# A nanobody on the helical face of a peptidase M15A domain

The surface covered by this nanobody lay along two helical stretches of the peptidase M15A C-terminal domain-containing protein from a Candidatus Aminicenantes bacterium. It mixed small and branched side chains with charged ones. Every structure and every verdict on binding described here came from calculation, and none from experiment.

Target sequence: MKLKHGVSIAGCNKEILVAKDVAEKLWKTNGQELVITAGTETPAVHKENSRHAYGDALDLRIKYFNVEVQVEVAEKLQAILFTISDRYYVKLHGSHIHVQWK

Starting nanobody: QVQLQESGGGLVQAGGSLRLSCAASGTIRSINIMGWYRQAPGKERELVAGIFRDGYTYYADSVKGRFTISRDNAKNTVYLQMNSLKPEDTAVYYCAVFPLAPGGFRIEDAYWGQGTQVTVSS

Predicted complex (target, then binder):
Amino acid sequence: MKLKHGVSIAGCNKEILVAKDVAEKLWKTNGQELVITAGTETPAVHKENSRHAYGDALDLRIKYFNVEVQVEVAEKLQAILFTISDRYYVKLHGSHIHVQWK
Amino acid sequence: QVQLQESGGGLVQAGGSLRLSCAASGTIRSINIMGWYRQAPGKERELVAGIFRDGYTYYADSVKGRFTISRDNAKNTVYLQMNSLKPEDTAVYYCAVFPLAPGGFRIEDAYWGQGTQVTVSS
């Protein structure tokens, strides 16, 4: 696992660190080291950023995958996390996957 | 629709091994995930391990390196090999299957077995 320059996971809650570990294994299975592109360094200026600032969300880099693999890892991440708890939320965006604990 | 039959539970000494099986019968096309959960007295049911149809596996941290999940797609059967058992592993173990449904799957759409008791004595 690597952090994009300026990204922090200090202060992340245990539930989102579980999601990080699940994602890390999924990325490794697809031949890729996980890169985290947003974490707790994100300021809680408005409520749209507050889950990151409180340590309950991460953004995951996907651009090194083709689109088919991006969809596959997002769906598998969502399915695995759902079998652990229905409080996880996973969203595939154009440049990243957002994962959070609700 | 789908019936699940667990077997292989029992009483074992700490450090011992057990192998659980769960056979799924009925209308079981498109089963995406098969898994094992456990519930100890006074605790919530927790995930132990899951396996996708393609063979991808995942485990709770508390059992990693000790337990191995596997499946036989031809028999619609999932197995849990439990090694190095500890008293903390004492629980009722439940098999679950999650069918592949249009638009994903939901926990309420899962099929559950009746459970098998595993007791690990010190």
């Amino acid at each position: 696992m690597k952090l994009k320059h300026g990204v922090s996971i200090a202060g992340c809650n245990k539930e989102i660190l579980v999601a990080k570990d699940v994602a890390e294994k999924l990325w490794k299975t697809n031949g890729q080291e996980l890169v985290i592109t947003a974490g707790t360094e994100t300021p809680a200026v408005h409520k749209e950023n507050s889950r990151h600032a409180y340590g309950d969300a991460l953004d995951l880099r996907i651009k090194y995958f083709n689109v088919e693999v991006q969809v596959e890892v997002a769906e598998k991440l969502q399915a695995i996390l759902f079998t652990i708890s229905d409080r996880y939320y996973v969203k595939l965006h154009g440049s990243h996957i957002h994962v959070q604990w609700k | 629709q789908v019936q699940l039959q667990e077997s292989g539970g029992g009483l074992v000494q700490a450090g011992g091994s057990l192998r659980l099986s769960c056979a799924a019968s009925g209308t079981i096309r498109s089963i995406n995930i098969m898994g094992w959960y456990r519930q100890a007295p006074g605790k919530e049911r927790e995930l132990v391990a899951g396996i996708f149809r393609d063979g991808y596996t995942y485990y709770a941290d508390s059992v990693k390196g000790r337990f191995t999940i596997s499946r036989d797609n031809a028999k619609n059967t999932v197995y849990l090999q439990m090694n190095s058992l500890k008293p903390e592993d004492t629980a009722v173990y439940y098999c679950a299957v999650f069918p592949l449904a249009p638009g994903g799957f939901r926990i309420e759409d899962a099929y559950w077995g009746q459970g098998t008791q595993v007791t690990v004595s010190s």

Residues were numbered sequentially along each chain, not by an antibody scheme. At the start, the nanobody's CDR2 loop lay across target K25, L26, T29, K76, A79 and I80, while CDR1, CDR3 and part of the framework met the stretch from target A79 to I84. Each mutant was made from the best design so far, called the reference, and compared with it. All changes were in the nanobody.

## CDR2 beside target K76

With F52Y, predicted affinity rose. The CDR2 phenylalanine had rested against target K76, A79 and I80, whereas the tyrosine kept only K76, and nanobody I33 gained a contact with target I80. The added hydroxyl may have shifted the local packing, but the contacts did not clearly explain the gain. This mutant became the reference.

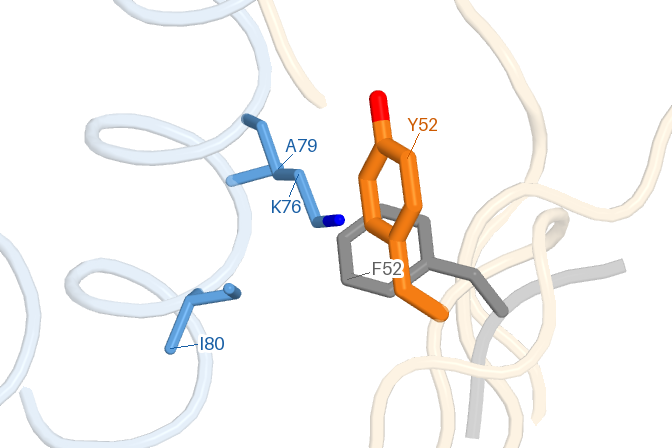
F52Y beside target K76, A79 and I80, with the old side chain in gray, the new one in orange and target residues in blue. Throughout, dashed lines are the polar contacts of just the one model drawn; the text counts only contacts that most of the models share.

D54E made the modelled interface deteriorate sharply. The CDR2 aspartate had formed a salt bridge with target K76, and with glutamate the nanobody could no longer be placed reliably. Since the charge was unchanged, the extra methylene probably upset the geometry of the pair. D54 was kept.

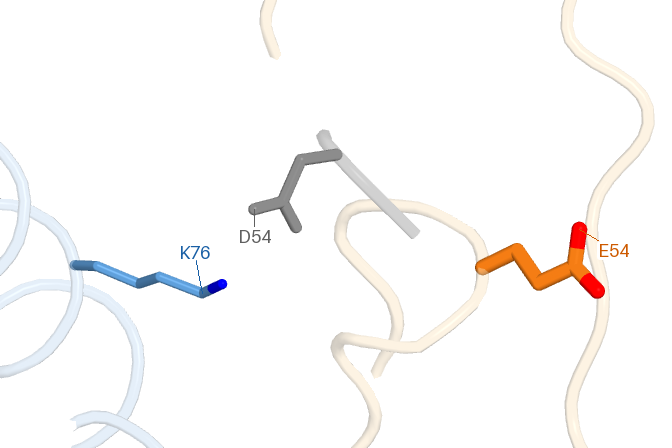
D54E near target K76, with the mutant laid onto the reference's pose.

## CDR3 and CDR1 along the helix

F105L left predicted affinity about the same. In the reference, this CDR3 phenylalanine lay against target A74 and E75, and its backbone formed a hydrogen bond with target Q78. Leucine gave up the side-chain packing but kept the hydrogen bond, suggesting that the ring contributed little. The change was not adopted.

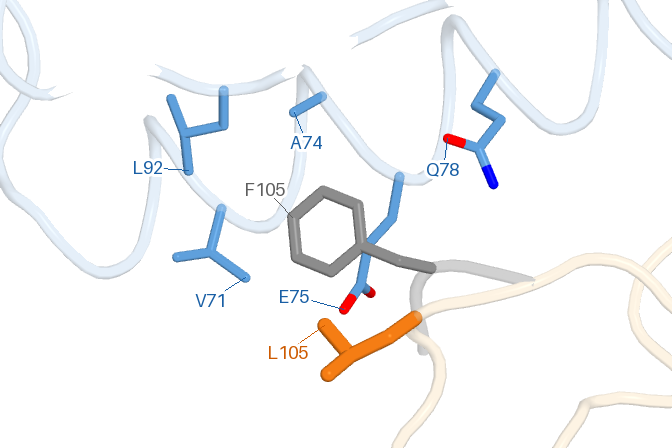
F105L among target V71, A74, E75, Q78 and L92.

The triple mutant Y56R/F98M/F105Y came out far behind in the prediction. Nanobody Y56 had spread over target K25, T29, K76 and I80, F98 had covered target F82 and T83, and F105 had lain by target A74 and E75. No dependable binding mode remained. An arginine between two target lysines could have been repelled, but the loss could not be assigned to one change, and all three were dropped.

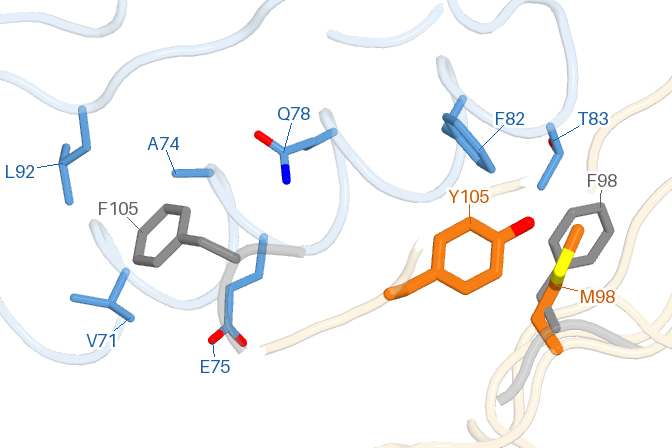
F105Y and F98M, laid onto the reference's pose, near target A74, E75, Q78, F82 and T83.

For N32Q/F98L, predicted affinity fell steeply. N32 in CDR1 had only grazed target A79, while F98 in CDR3 had set its ring against target F82 and T83. The mutant's position on the target was uncertain. Leucine may have been a poor substitute for that flat surface, although the longer glutamine could also have been responsible. The reference stood.

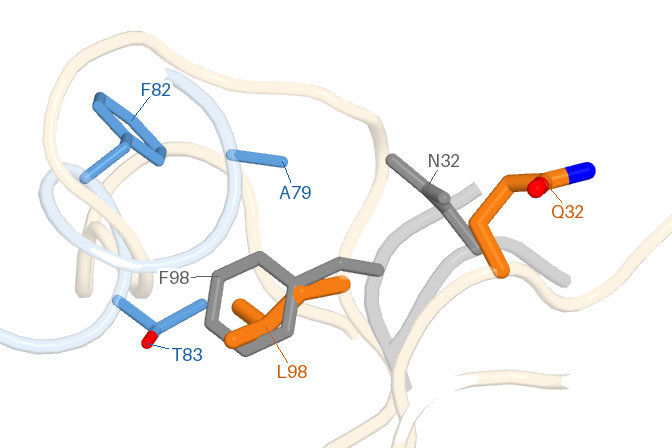
F98L and N32Q, laid onto the reference's pose, with target A79, F82 and T83.

D109N made no appreciable difference to the prediction. Aspartate and asparagine at this CDR3 position both made only glancing contact with target F82, so the charge apparently mattered little. The aspartate stayed in the reference.

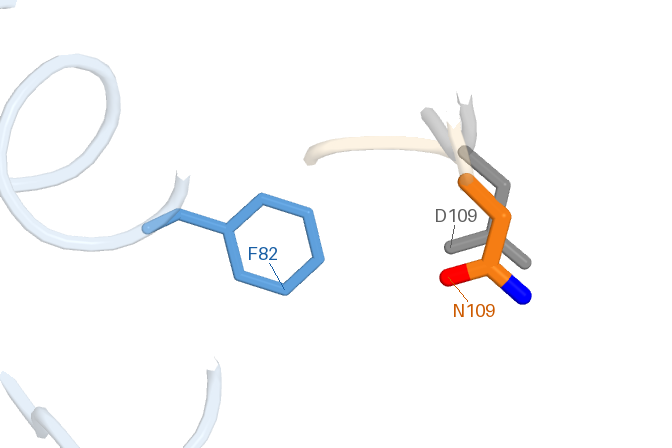
D109N next to target F82.

## The CDR2 rings around target I80

Y58I caused a large decrease in predicted affinity. The tyrosine had leaned on target I80 and formed a hydrogen bond with target T83, and the isoleucine mutant had no trustworthy placement. A short, branched side chain offered neither the ring's reach nor its hydroxyl, and this mutant alone could not separate the two. Y58 was retained.

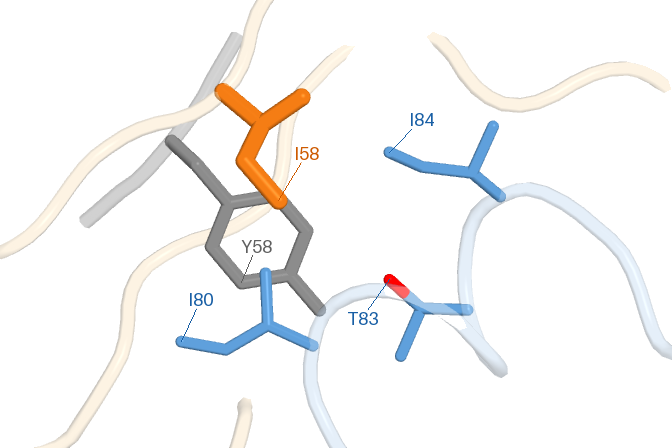
Y58I with target I80, T83 and I84.

Y56G also finished far behind in the prediction. The tyrosine had bridged both helical stretches, touching target K25 and T29 on one and K76 and I80 on the other. With glycine, the model did not settle on a convincing complex. Aromatic rings pack well against the hydrocarbon stems of lysines, and losing that surface, perhaps along with some loop stiffness, was the likely cause. The change was discarded.

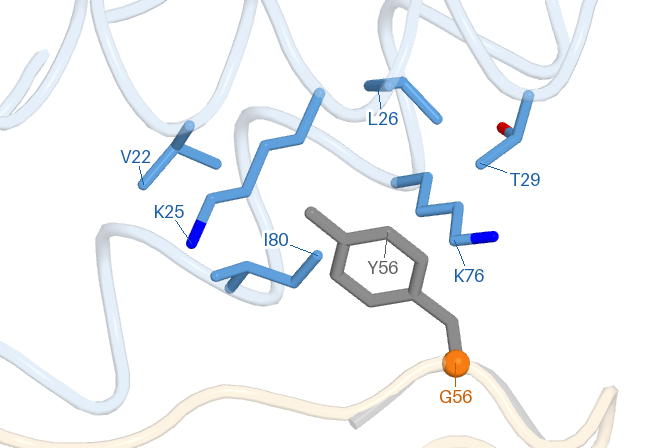
Y56G, laid onto the reference's pose, facing target K25, L26, T29, K76 and I80.

With Y52D, the modelled interface deteriorated. The aspartate replaced the tyrosine's packing against target K76 with a salt bridge to it, while nanobody Y56 lost its own contact with that lysine. The new ion pair apparently did not make up for the lost aromatic packing, and the reference was unchanged.

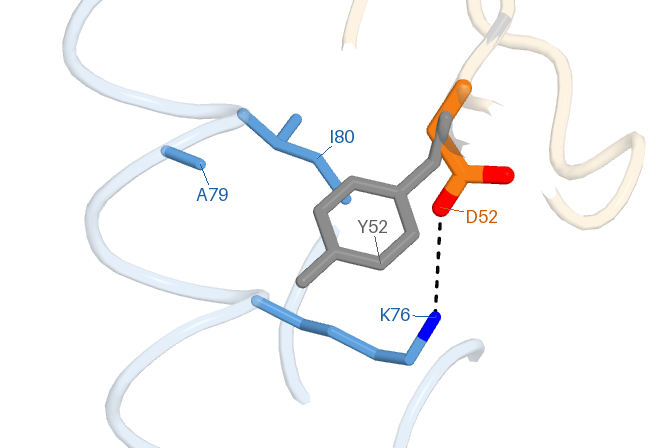
Y52D beside target K76, A79 and I80.

Predicted affinity decreased for Y52F/F98H. Phenylalanine at 52 regained target A79 and I80, while nanobody I33 lost I80 and nanobody D54 came near the like charge of target E72. Histidine at 98 kept target T83 but lost F82. Because this mutant both undid the earlier gain and introduced a smaller, more polar ring, either change could have accounted for the result. It was not carried forward.

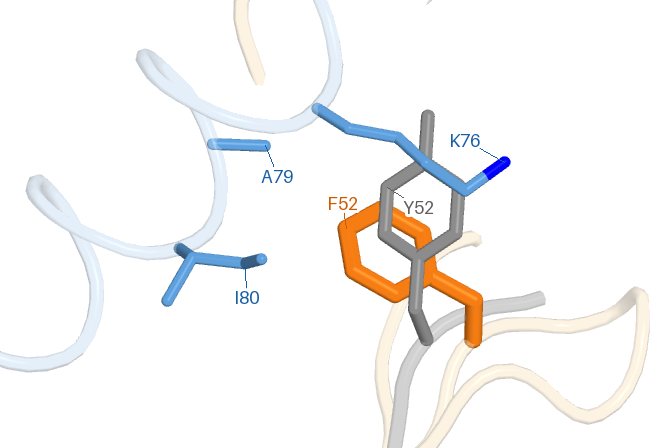
Y52F with target K76, A79 and I80.

## The loops around target E75 and A79

N32Y/R106V sent predicted affinity down sharply. Nanobody N32 had been at the fringe of target A79, and R106 in CDR3 at the fringe of target Q78, yet the mutant could not be positioned with confidence. Such light contacts did not explain so large a loss, though crowding by the tyrosine or an altered loop shape was possible. Both changes were left behind.

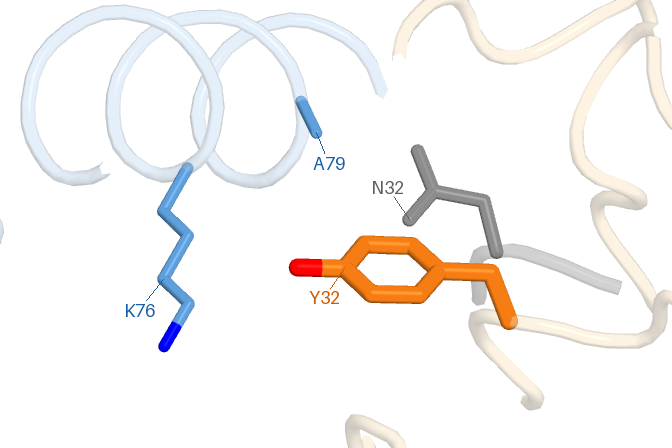
N32Y near target K76 and A79.

The modelled interface improved with G104T. The CDR3 glycine had scarcely reached target E75, whereas threonine lay against it and formed a hydrogen bond with it. Nanobody F105 also gained packing against target Q78. A small side chain with a hydroxyl appeared well suited to the glutamate, and this mutant became the reference.

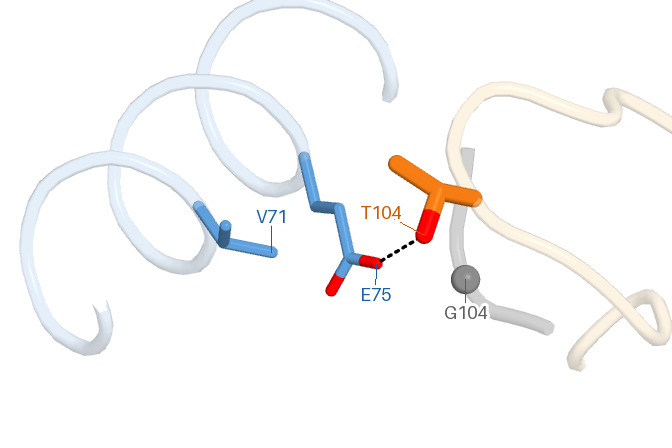
G104T beside target V71 and E75.

I31K/Y52F came out ahead in the prediction. I31 in CDR1 had made no stable contact, but lysine formed a salt bridge with target E75, while nanobody R53 lost its bridge to that residue. F52 again touched target K76, A79 and I80, and nanobody I33 lost I80. The backbone of nanobody T57 gained a hydrogen bond to target K25, and nanobody K64 no longer sat near that like charge.

Since tyrosine had earlier outperformed phenylalanine at 52, the lysine was a plausible source of the gain, but it was never tested alone. Both changes entered the reference.

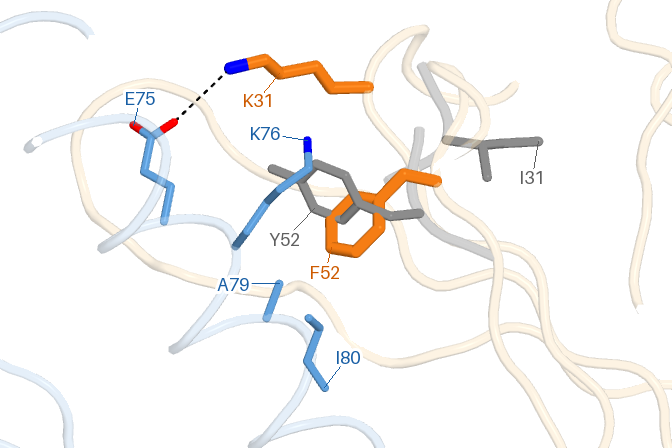
Y52F and I31K with target E75, K76, A79 and I80.

Predicted affinity increased with L100V/F105G/D109N, all in CDR3. Valine at 100 settled against target A79, which leucine had only brushed. Glycine at 105 surrendered the ring's contacts with target A74, E75, Q78 and L92, but formed a hydrogen bond between its backbone and that of target A79. The backbone of nanobody G103 also gained a hydrogen bond to target E75.

Position 109 made no lasting contact in either form, and D109N alone had been neutral. Smaller side chains at 100 and 105 may therefore have let the loop fit the helix more closely, though neither change was isolated. All three were carried forward.

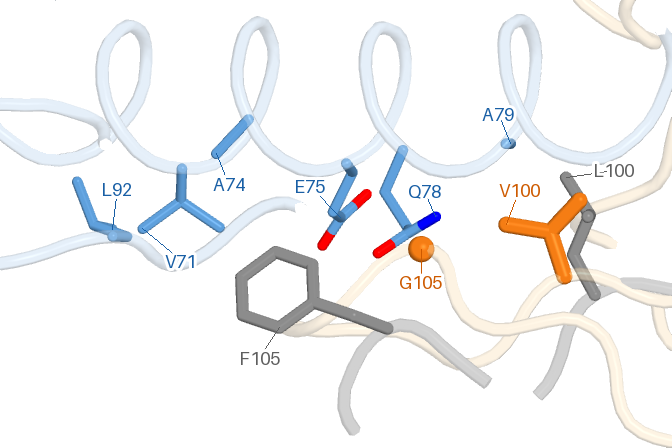
F105G and L100V along target A74, E75, Q78, A79 and L92.

## Nanobody positions 58 and 105

Y58F held level with the reference in the prediction. Phenylalanine lost the hydrogen bond to target T83 but lay against both I80 and T83, and framework residue L47 of the nanobody gained contact with T83. Set beside Y58I, this suggested that the ring mattered more than the hydroxyl. The reference kept its tyrosine.

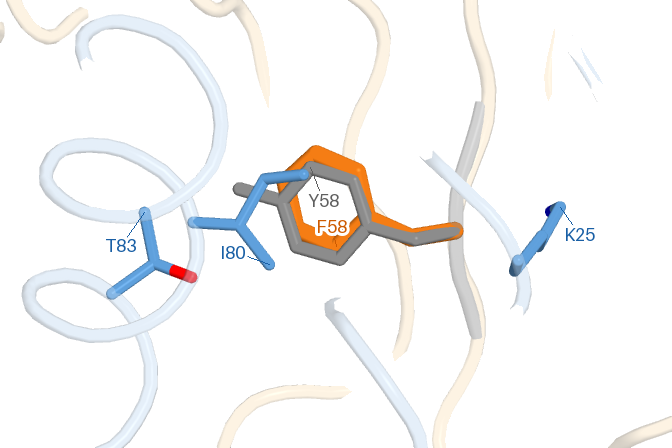
Y58F with target K25, I80 and T83.

Under Y58T/G105P, the modelled interface deteriorated severely. No credible complex was found to replace the one in which Y58 met target I80 and T83 and G105 bonded to the backbone of target A79. Threonine removed the ring, as isoleucine had, while proline restricts the backbone and has no amide hydrogen to donate. Either could have been enough, and the mutant was set aside.

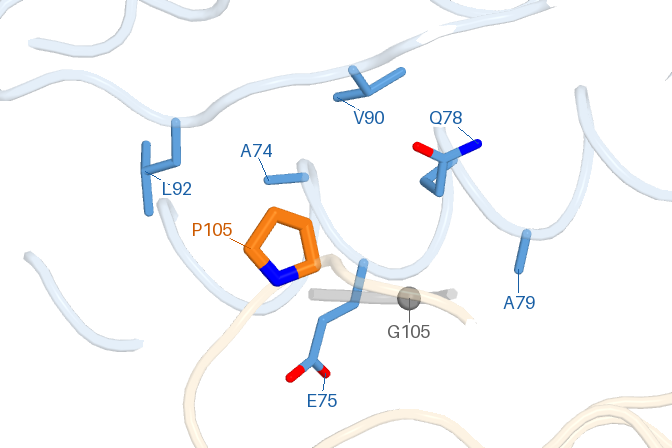
G105P near target A74, E75, Q78, A79, V90 and L92.

## The interface as a whole

The best design was the reference that emerged from L100V/F105G/D109N. It differed from the start by I31K/L100V/G104T/F105G/D109N, position 52 having returned to phenylalanine. Its predicted affinity was far higher than the starting nanobody's, and its interface was modelled with confidence.

Final nanobody: QVQLQESGGGLVQAGGSLRLSCAASGTIRSKNIMGWYRQAPGKERELVAGIFRDGYTYYADSVKGRFTISRDNAKNTVYLQMNSLKPEDTAVYYCAVFPVAPGTGRIENAYWGQGTQVTVSS

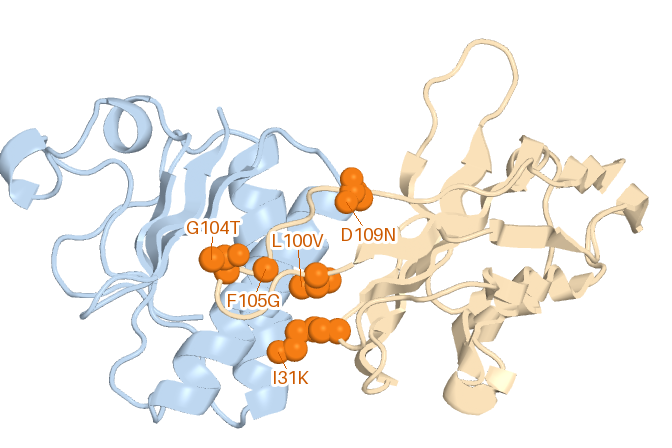
The final complex, with the target in pale blue, the nanobody in pale orange and the side chains that differ from the start as orange spheres.

The predictions favored an aromatic CDR2 over target K25, K76 and I80: tyrosine at nanobody position 56, and either tyrosine or phenylalanine at 52 and 58. They also favored the short acidic side chain of D54 opposite target K76. Further along the helix, nanobody I33, Y37 and F98 surrounded target T83, with F98 and I107 covering target F82.

Target E75 appeared to reward hydrogen bonding and opposite charge. Threonine at nanobody 104 helped by itself, although the final model showed E75 engaged by K31 and the backbone of G103 instead. Near target A79, the predictions favored the combination of V100 and G105, while position 109 tolerated aspartate or asparagine.

The predictions argued against lengthening D54, stripping the ring from 56 or 58, and trading the ring at 52 for an acid. Replacements of nanobody N32, F98 or R106, and proline at 105, appeared only in combinations that fell behind, so they called for caution without being individually ruled out.